Interviewer: The target is arsenate reductase from Pseudomonadota: MKPVIVFHNPRCSKSRQALALLDSRSIQYKTFLYLENEISYKDFVRILGLLKIKPRDILRVKEKEYLENNLNDMDLTDEEIIKILLKNRKLIERPIAIKGEKAVIARPPEKVFQVL

The starting minibinder has 63 residues: LEKLKKRMKRIHEEADGNISFAALMLMQEIFEKLENASEGEEEKIKKLIKKLKKMLKKYKEKQ

This is the structural model for those sequences.
Amino acid sequence: MKPVIVFHNPRCSKSRQALALLDSRSIQYKTFLYLENEISYKDFVRILGLLKIKPRDILRVKEKEYLENNLNDMDLTDEEIIKILLKNRKLIERPIAIKGEKAVIARPPEKVFQVL
Amino acid sequence: LEKLKKRMKRIHEEADGNISFAALMLMQEIFEKLENASEGEEEKIKKLIKKLKKMLKKYKEKQ
């Protein structure tokens, strides 16, 4: 059975809760430590496509990097927003679960099961 | 094919936490192919496993 990939921040309670739910059902997974590892532009676009969202929908707007990078400017293009997200990965909402062609932002954490 | 499935289970269990996204996506691809493969596809899957092992080794060395 192919493992679920989970964009994981160990300091995030929702991220930890999603992993605990997968553990409770003995579901195979691997974490992707997105704060320590780069994601290519192409791969990130694919993830957004699987999530069926726009780049703005994945932004953590309360992070200081949001205003620091002028993300409050609603005229920014999707491409510009993605480039900012990839340079400031703290802005990426988590956890994200990916299995095959399914992806979800697991908020609340129980949504992690939707990729099964 | 069962030997390859056991090998992938071991690779999954032994892979430690700082893995590239590309390697993780390849891992998913290999598991999916193993579930759907006929015996004629074993050599293709072995090549993918070799590629995955190289990616995991190279990434470990960068840590």
């Amino acid at each position: 059975m192919k493992p679920v990939i989970v964009f994981h921040n160990p300091r995030c309670s929702k991220s930890r809760q999603a992993l605990a739910l997968l553990d409770s059902r003995s579901i195979q997974y691997k974490t992707f430590l997105y704060l320590e590892n780069e994601i290519s532009y192409k791969d990130f676009v694919r993830i957004l496509g699987l999530l069926k969202i726009k780049p703005r929908d994945i932004l953590r707007v309360k992070e200081k990097e949001y205003l620091e990078n002028n993300l409050n400017d609603m005229d920014l293009t999707d491409e510009e927003i993605i480039k900012i997200l990839l340079k400031n990965r703290k802005l990426i909402e988590r956890p994200i679960a990916i299995k095959g062609e399914k992806a979800v932002i697991a908020r609340p954490p129980e949504k992690v099961f939707q990729v099964l | 094919l069962e030997k390859l499935k056991k090998r992938m289970k071991r690779i999954h269990e032994e892979a430690d936490g700082n893995i590239s996204f590309a390697a993780l996506m390849l891992m998913q691809e290999i598991f999916e192919k193993l579930e759907n493969a006929s015996e004629g596809e074993e050599e293709k899957i072995k090549k993918l496993i070799k590629k995955l092992k190289k990616m995991l080794k190279k990434y470990k060395e960068k840590q």

Where do they meet?

Designer: The binder's second helix lies against the target's strands, N-terminus and a nearby helix, flanked by contacts from binder helices 1 and 3 and a loop. Every structure and outcome here is a prediction, with no measurement behind it.

Interviewer: Each step edits the template, the best binder so far. What about G17I/N18W/M25Y?

Designer: In the loop, Gly17 grazes target Thr31 and Leu33, and Asn18 hydrogen-bonds to target Glu36 and Asn37; helix 2's Met25 touches target Ile5. Predicted binding is far weaker. No reliable pose emerges, so the cause is unclear.

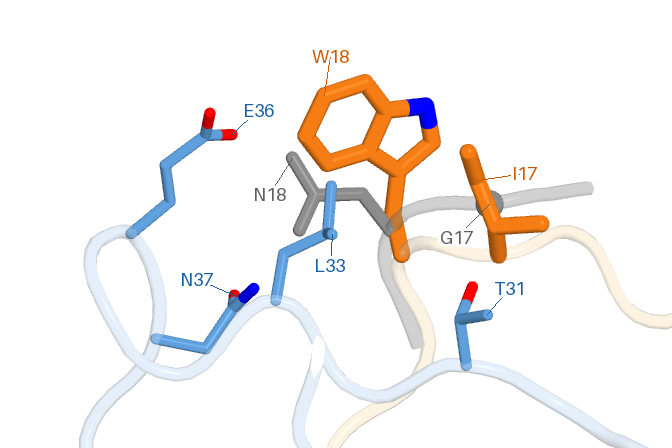
G17I/N18W near target Glu36 and Asn37, with old side chains gray, new ones orange and target residues blue. The close-ups each come from a single predicted structure, whose polar contacts are dashed; the text follows the consensus of the predictions, so the two can differ.

Interviewer: And F21Y/L24I/E32D, in helix 2?

Designer: Phe21 nestles among target Phe7, Phe32, Asp43, Ile47 and Ile98. Leu24 meets target Ile5, Lys30 and Phe32, while Glu32 salt-bridges target Lys2. The variant ranks far lower. Ile24 and Asp32 keep those partners, but Tyr21 leaves target Ile98 and reaches Ile5, Glu38 and Ile39. Its hydroxyl may suit this largely hydrophobic pocket poorly.

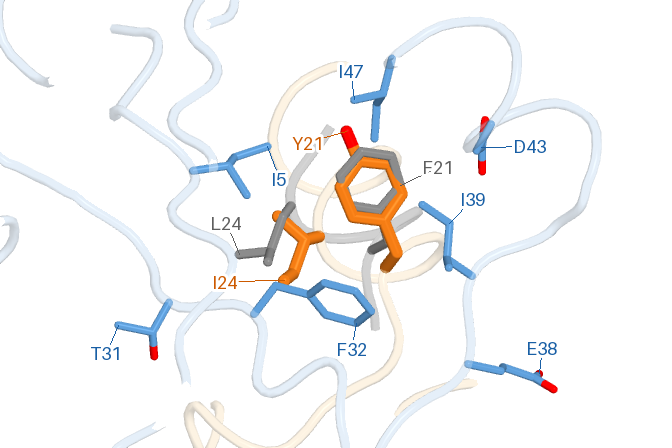
F21Y/L24I beside target Ile5, Phe32 and Ile39.

Interviewer: E32W/Y59H?

Designer: Glu32 pairs with target Lys2; Tyr59, in helix 3, rests against and hydrogen-bonds to target Asn37. Computed binding goes down. Trp32 loses the salt bridge and His59 keeps only the hydrogen bond; either loss could matter.

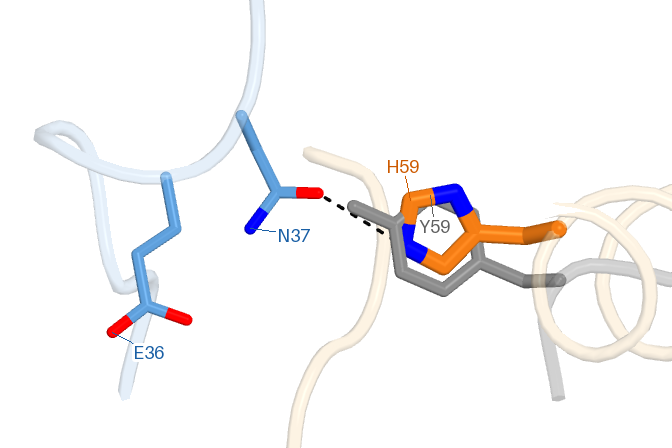
Y59H beside target Glu36 and Asn37.

Interviewer: What about H12Y/Y59H?

Designer: His12, in helix 1, touches target Pro3, Gln28 and Lys30, hydrogen-bonding to Tyr29's backbone and Lys30; Tyr59 meets target Asn37. This is predicted to be advantageous and becomes the template. Tyr12 keeps those contacts, reaches target Met1 and hydrogen-bonds to target Gln28, while His59 still bonds to Asn37. Tyrosine's longer reach plausibly helps, though neither edit appears alone.

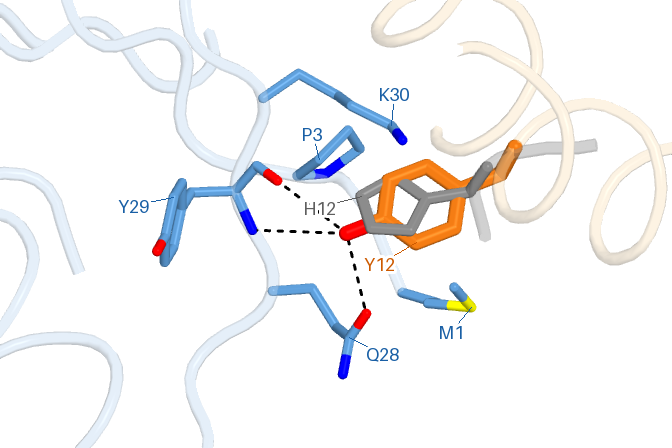
H12Y among target Met1, Pro3, Gln28 and Lys30.

Interviewer: F31E/E35D, along helix 2?

Designer: Phe31 covers target Met1, Lys2 and Pro3; Glu35 hydrogen-bonds to that methionine's backbone. The design ranks lower. Glu31 bonds to the same backbone but abandons Pro3, and Asp35 hardly reaches the target. Losing the aromatic cover may be the cost.

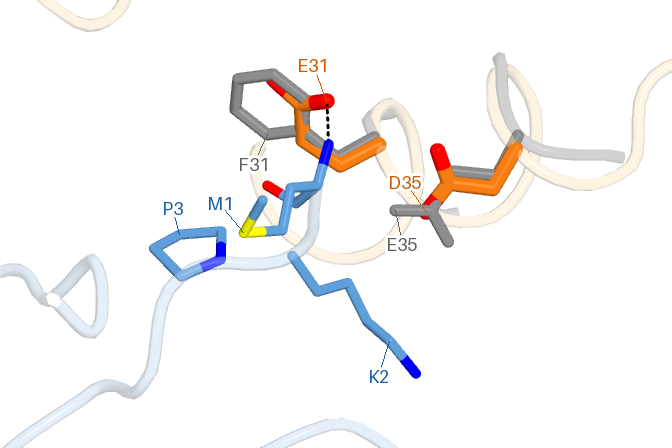
F31E/E35D beside target Met1, Lys2 and Pro3.

Interviewer: How does G17K/E32R/E35P fare?

Designer: Gly17 has no lasting partner here, while Glu32 and Glu35 hold target Lys2 and Met1. It is expected to be a weaker binder. Both holds disappear, and Lys17 only brushes the target. Arginine probably repels Lys2, and proline may disturb the helix.

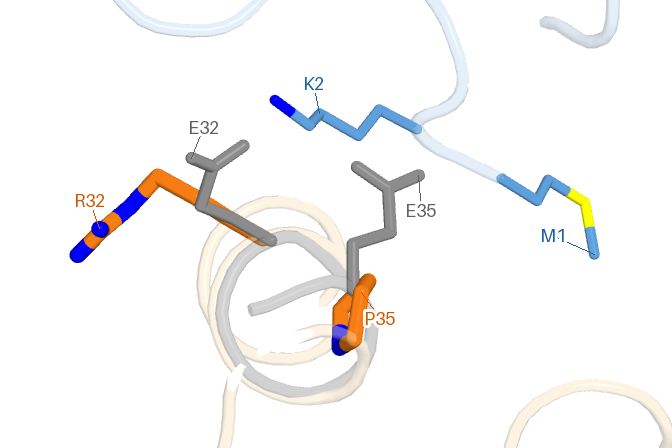
E32R/E35P with target Met1 and Lys2.

Interviewer: F21W/F31V?

Designer: Phe21 occupies the hydrophobic pocket and Phe31 covers the target's N-terminus. Computed binding drops sharply. Trp21 touches more residues, but Val31 merely grazes target Met1, and binder Tyr12 loses hydrogen bonds to target Gln28 and Tyr29. The bigger ring may unseat the binder while valine weakens its other grip.

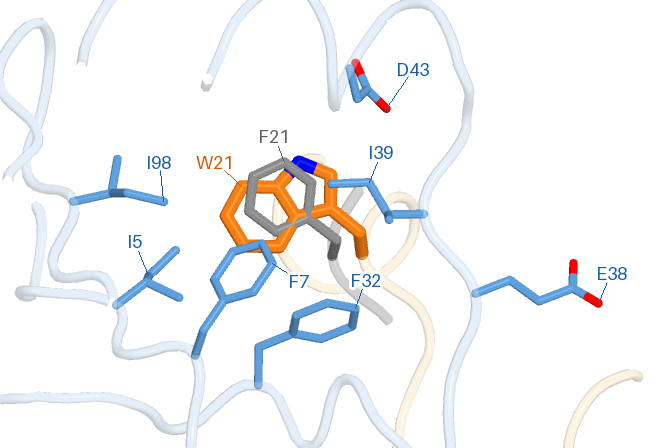
F21W among target Phe7, Phe32, Ile39 and Ile98.

Interviewer: And L1M/A22P/S38N?

Designer: Leu1 and Ser38 sit in loops, Ala22 early in helix 2, and none steadily touches the target. This ranks higher and becomes the template. Pro22 just brushes target Asp43, while Tyr12 loses its added contacts and Met25 leaves target Ile5, so contacts don't explain the gain. Proline might stiffen the helix's start.

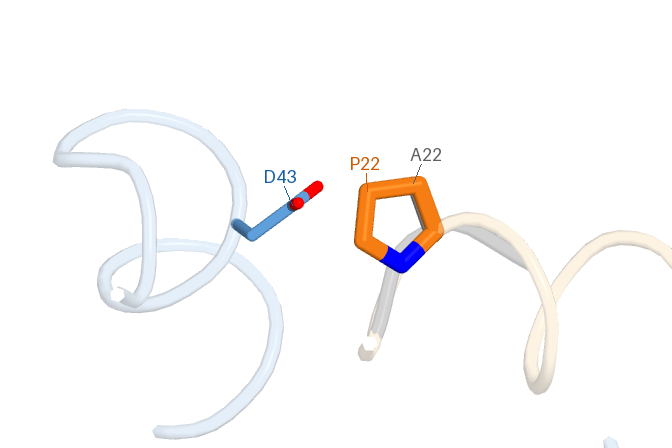
A22P near target Asp43.

Interviewer: Q28H/E35D?

Designer: Binder Gln28, in helix 2, touches target Lys2 and Ile5 and hydrogen-bonds to the backbones of Pro3, Ile98 and Gly100. Glu35 now only grazes target Met1. The pair is predicted to be severely damaging. Asp35 bonds to Met1, but His28 merely leans on Gly100. A ring probably cannot reproduce the amide's donor and acceptor geometry.

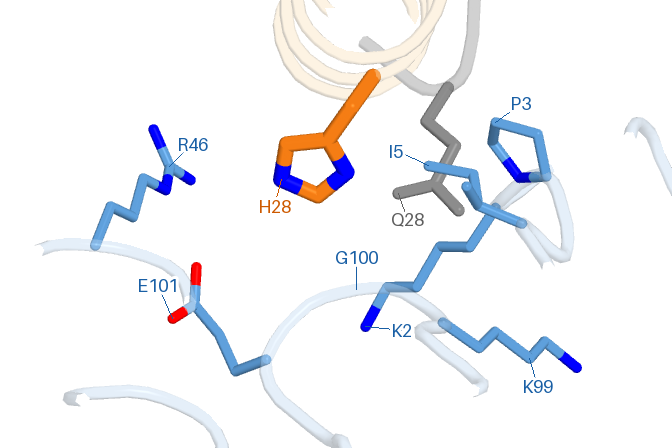
Q28H near target Pro3, Ile5 and Gly100.

Interviewer: What of A15E/P22R/E35H?

Designer: Loop residue Ala15 bonds through its backbone to target Lys30; Pro22 and Glu35 skim target Asp43 and Met1. Predicted binding is weaker. Yet Glu15 keeps the bond and Arg22 gains a salt bridge to Asp43, with only His35 drifting away. These contacts leave the decline unexplained.

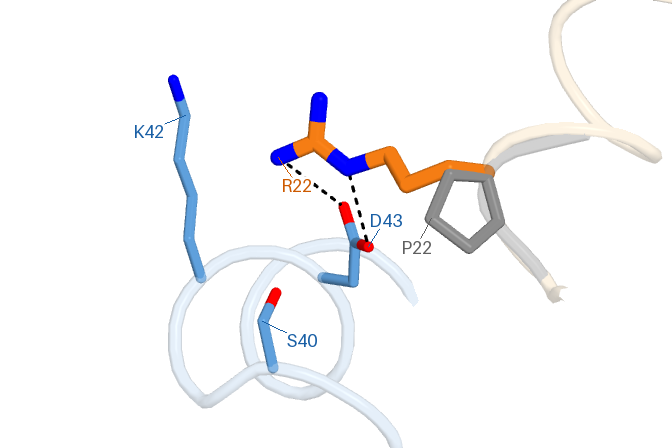
P22R near target Ser40, Lys42 and Asp43.

Interviewer: F21Y/M27A?

Designer: Phe21 fills the pocket, and Met27, on the same helix, rests against target Pro3. This ranks much lower. The pose shifts, Tyr21 again loses target Ile98, and Ala27 falls out of contact. Pocket crowding and lost packing could both contribute.

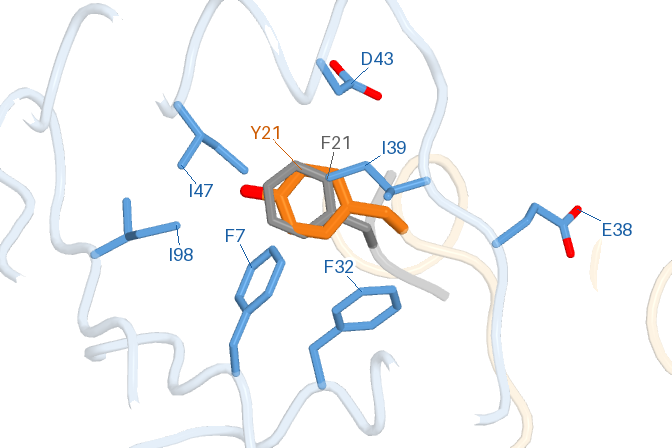
F21Y among target Phe7, Phe32, Ile47 and Ile98.

Interviewer: Y12W/Q28E?

Designer: Tyr12 lies along target Pro3 and Gln28 through Lys30, while binder Gln28 makes its backbone bonds. Computed binding goes down steeply. Trp12 loses the bond to target Tyr29, and Glu28 keeps only the one to Gly100. Glutamate cannot donate hydrogen bonds to carbonyls, a likely handicap here.

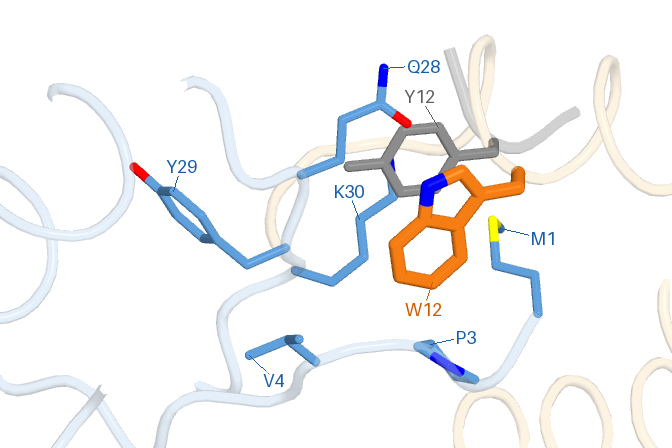
Y12W beside target Pro3, Tyr29 and Lys30.

Interviewer: How about E29D/K44A?

Designer: Glu29 in helix 2 and Lys44 in helix 3 lack steady target partners. The edits are predicted to be tolerated, ranking about level, and aren't kept. Both replacements also stay off the interface, presumably why little changes.

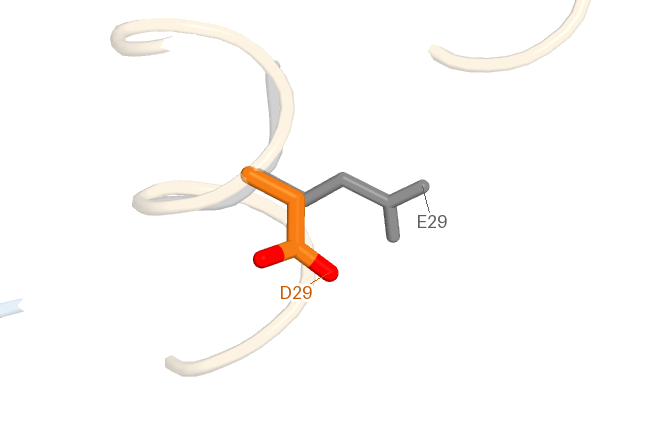
E29D, with no target residue close enough to draw.

Interviewer: P22W/F31L/E35M?

Designer: Pro22 and Glu35 lightly touch target Asp43 and Met1; Phe31 covers the target's N-terminus. This is expected to be a far weaker binder. It has no dependable pose, so contacts cannot single out a cause.

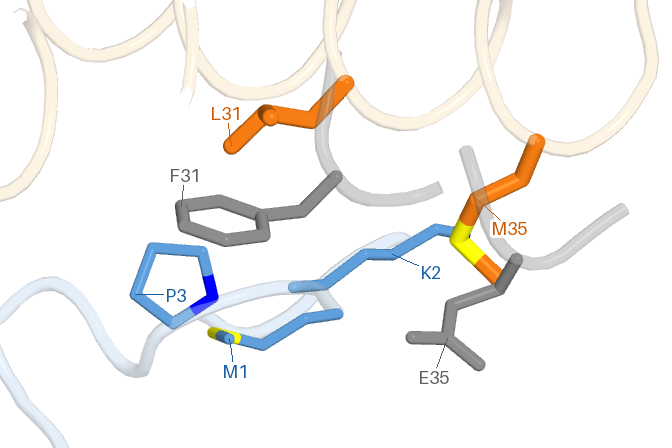
F31L/E35M with target Met1, Lys2 and Pro3.

Interviewer: M27I/K53R?

Designer: Met27 meets target Pro3; helix 3's Lys53 is off the interface. Predicted binding is essentially unchanged, and the template stays. Ile27 still touches Pro3 and Arg53 remains unengaged, suggesting that another hydrophobic side chain can serve at 27.

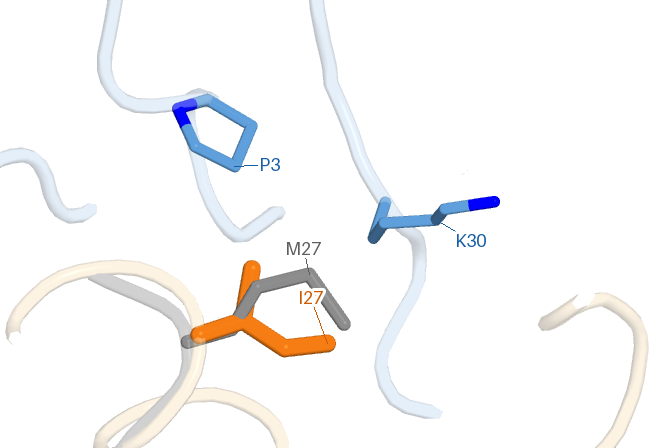
M27I near target Pro3 and Lys30.

Interviewer: And Q28Y/E32K?

Designer: Binder Gln28 ties into the target's backbone, and Glu32 pairs with target Lys2. The result ranks far lower. Tyr28 bonds to target Pro3 and Gly100 but misses Ile98, while Lys32 loses contact, probably repelled. As in the other variants at 28, binder Asn18 loses its hydrogen bonds, suggesting a disturbance across the interface.

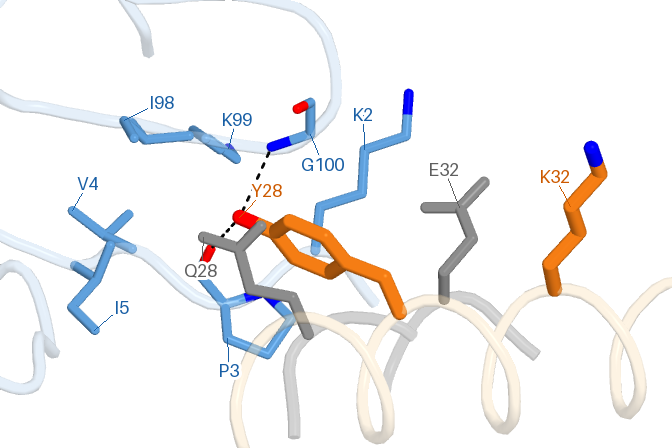
Q28Y/E32K near target Lys2, Pro3, Ile98 and Gly100.

Interviewer: K3E/E29D/E43P?

Designer: Lys3, Glu29 and Glu43, one per helix, have no regular target contact. Computed binding holds about steady, leaving the template in place. Binder Glu32 loses packing against target Lys2, but the new residues remain outside the site, which probably limits their effect.

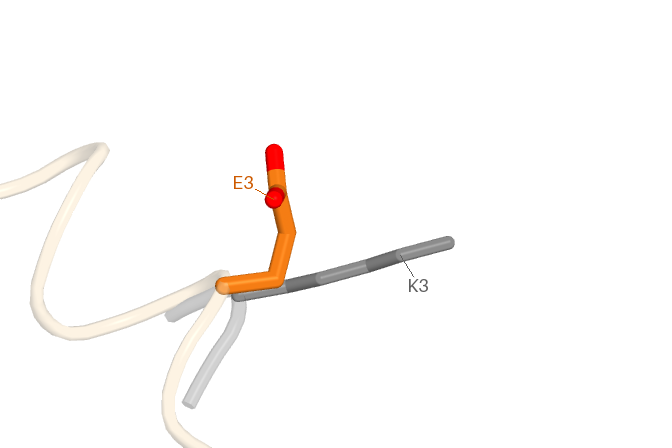
K3E, with no target residue within drawing range.

Interviewer: E43P/K46R?

Designer: Neither Glu43 nor Lys46, both in binder helix 3, engages the target. The variant ranks about the same and isn't carried forward. Its replacements find no partners either, the likely explanation.

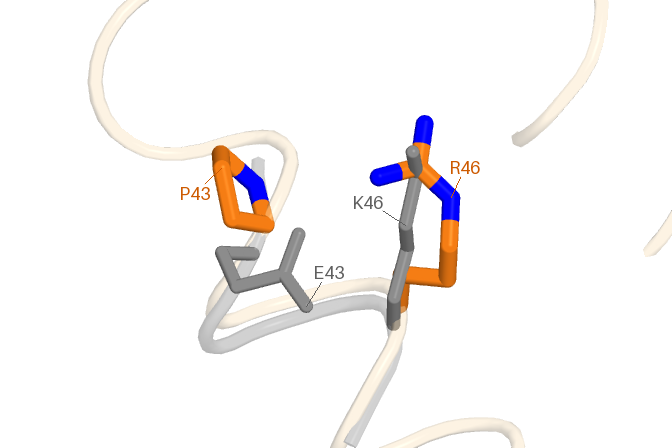
E43P/K46R, with no target residue near enough to show.

Interviewer: Which design is best overall?

Designer: The template carrying L1M/H12Y/A22P/S38N/Y59H, which ranks far higher than the start and has a confidently predicted interface: MEKLKKRMKRIYEEADGNISFPALMLMQEIFEKLENANEGEEEKIKKLIKKLKKMLKKHKEKQ

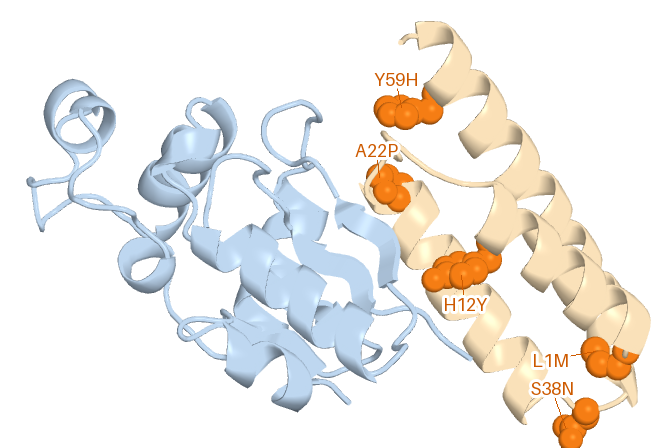
The final complex, target pale blue and binder pale orange, with changed side chains as orange spheres.

Interviewer: What does this target want from a binder?

Designer: Edits come in groups, so individual preferences are inferred. The predictions favor phenylalanine at binder position 21 for the hydrophobic pocket, with aliphatic Leu24 alongside, and glutamine at 28, whose amide links the backbones of target Pro3, Ile98 and Gly100. Around the target's N-terminus, they favor tyrosine at 12, a hydrophobic residue at 27, phenylalanine at 31 and glutamate at 32 opposite target Lys2. Binder Asn18 and His59 supply hydrogen bonds to target Asn37, and Pro22 may help shape helix 2.

They disfavor designs with larger rings at 21, replacements at 28, nonaromatic residues at 31 or positive charge at 32. Extra contacts alone don't ensure stronger predicted binding, particularly when existing hydrogen bonds are lost.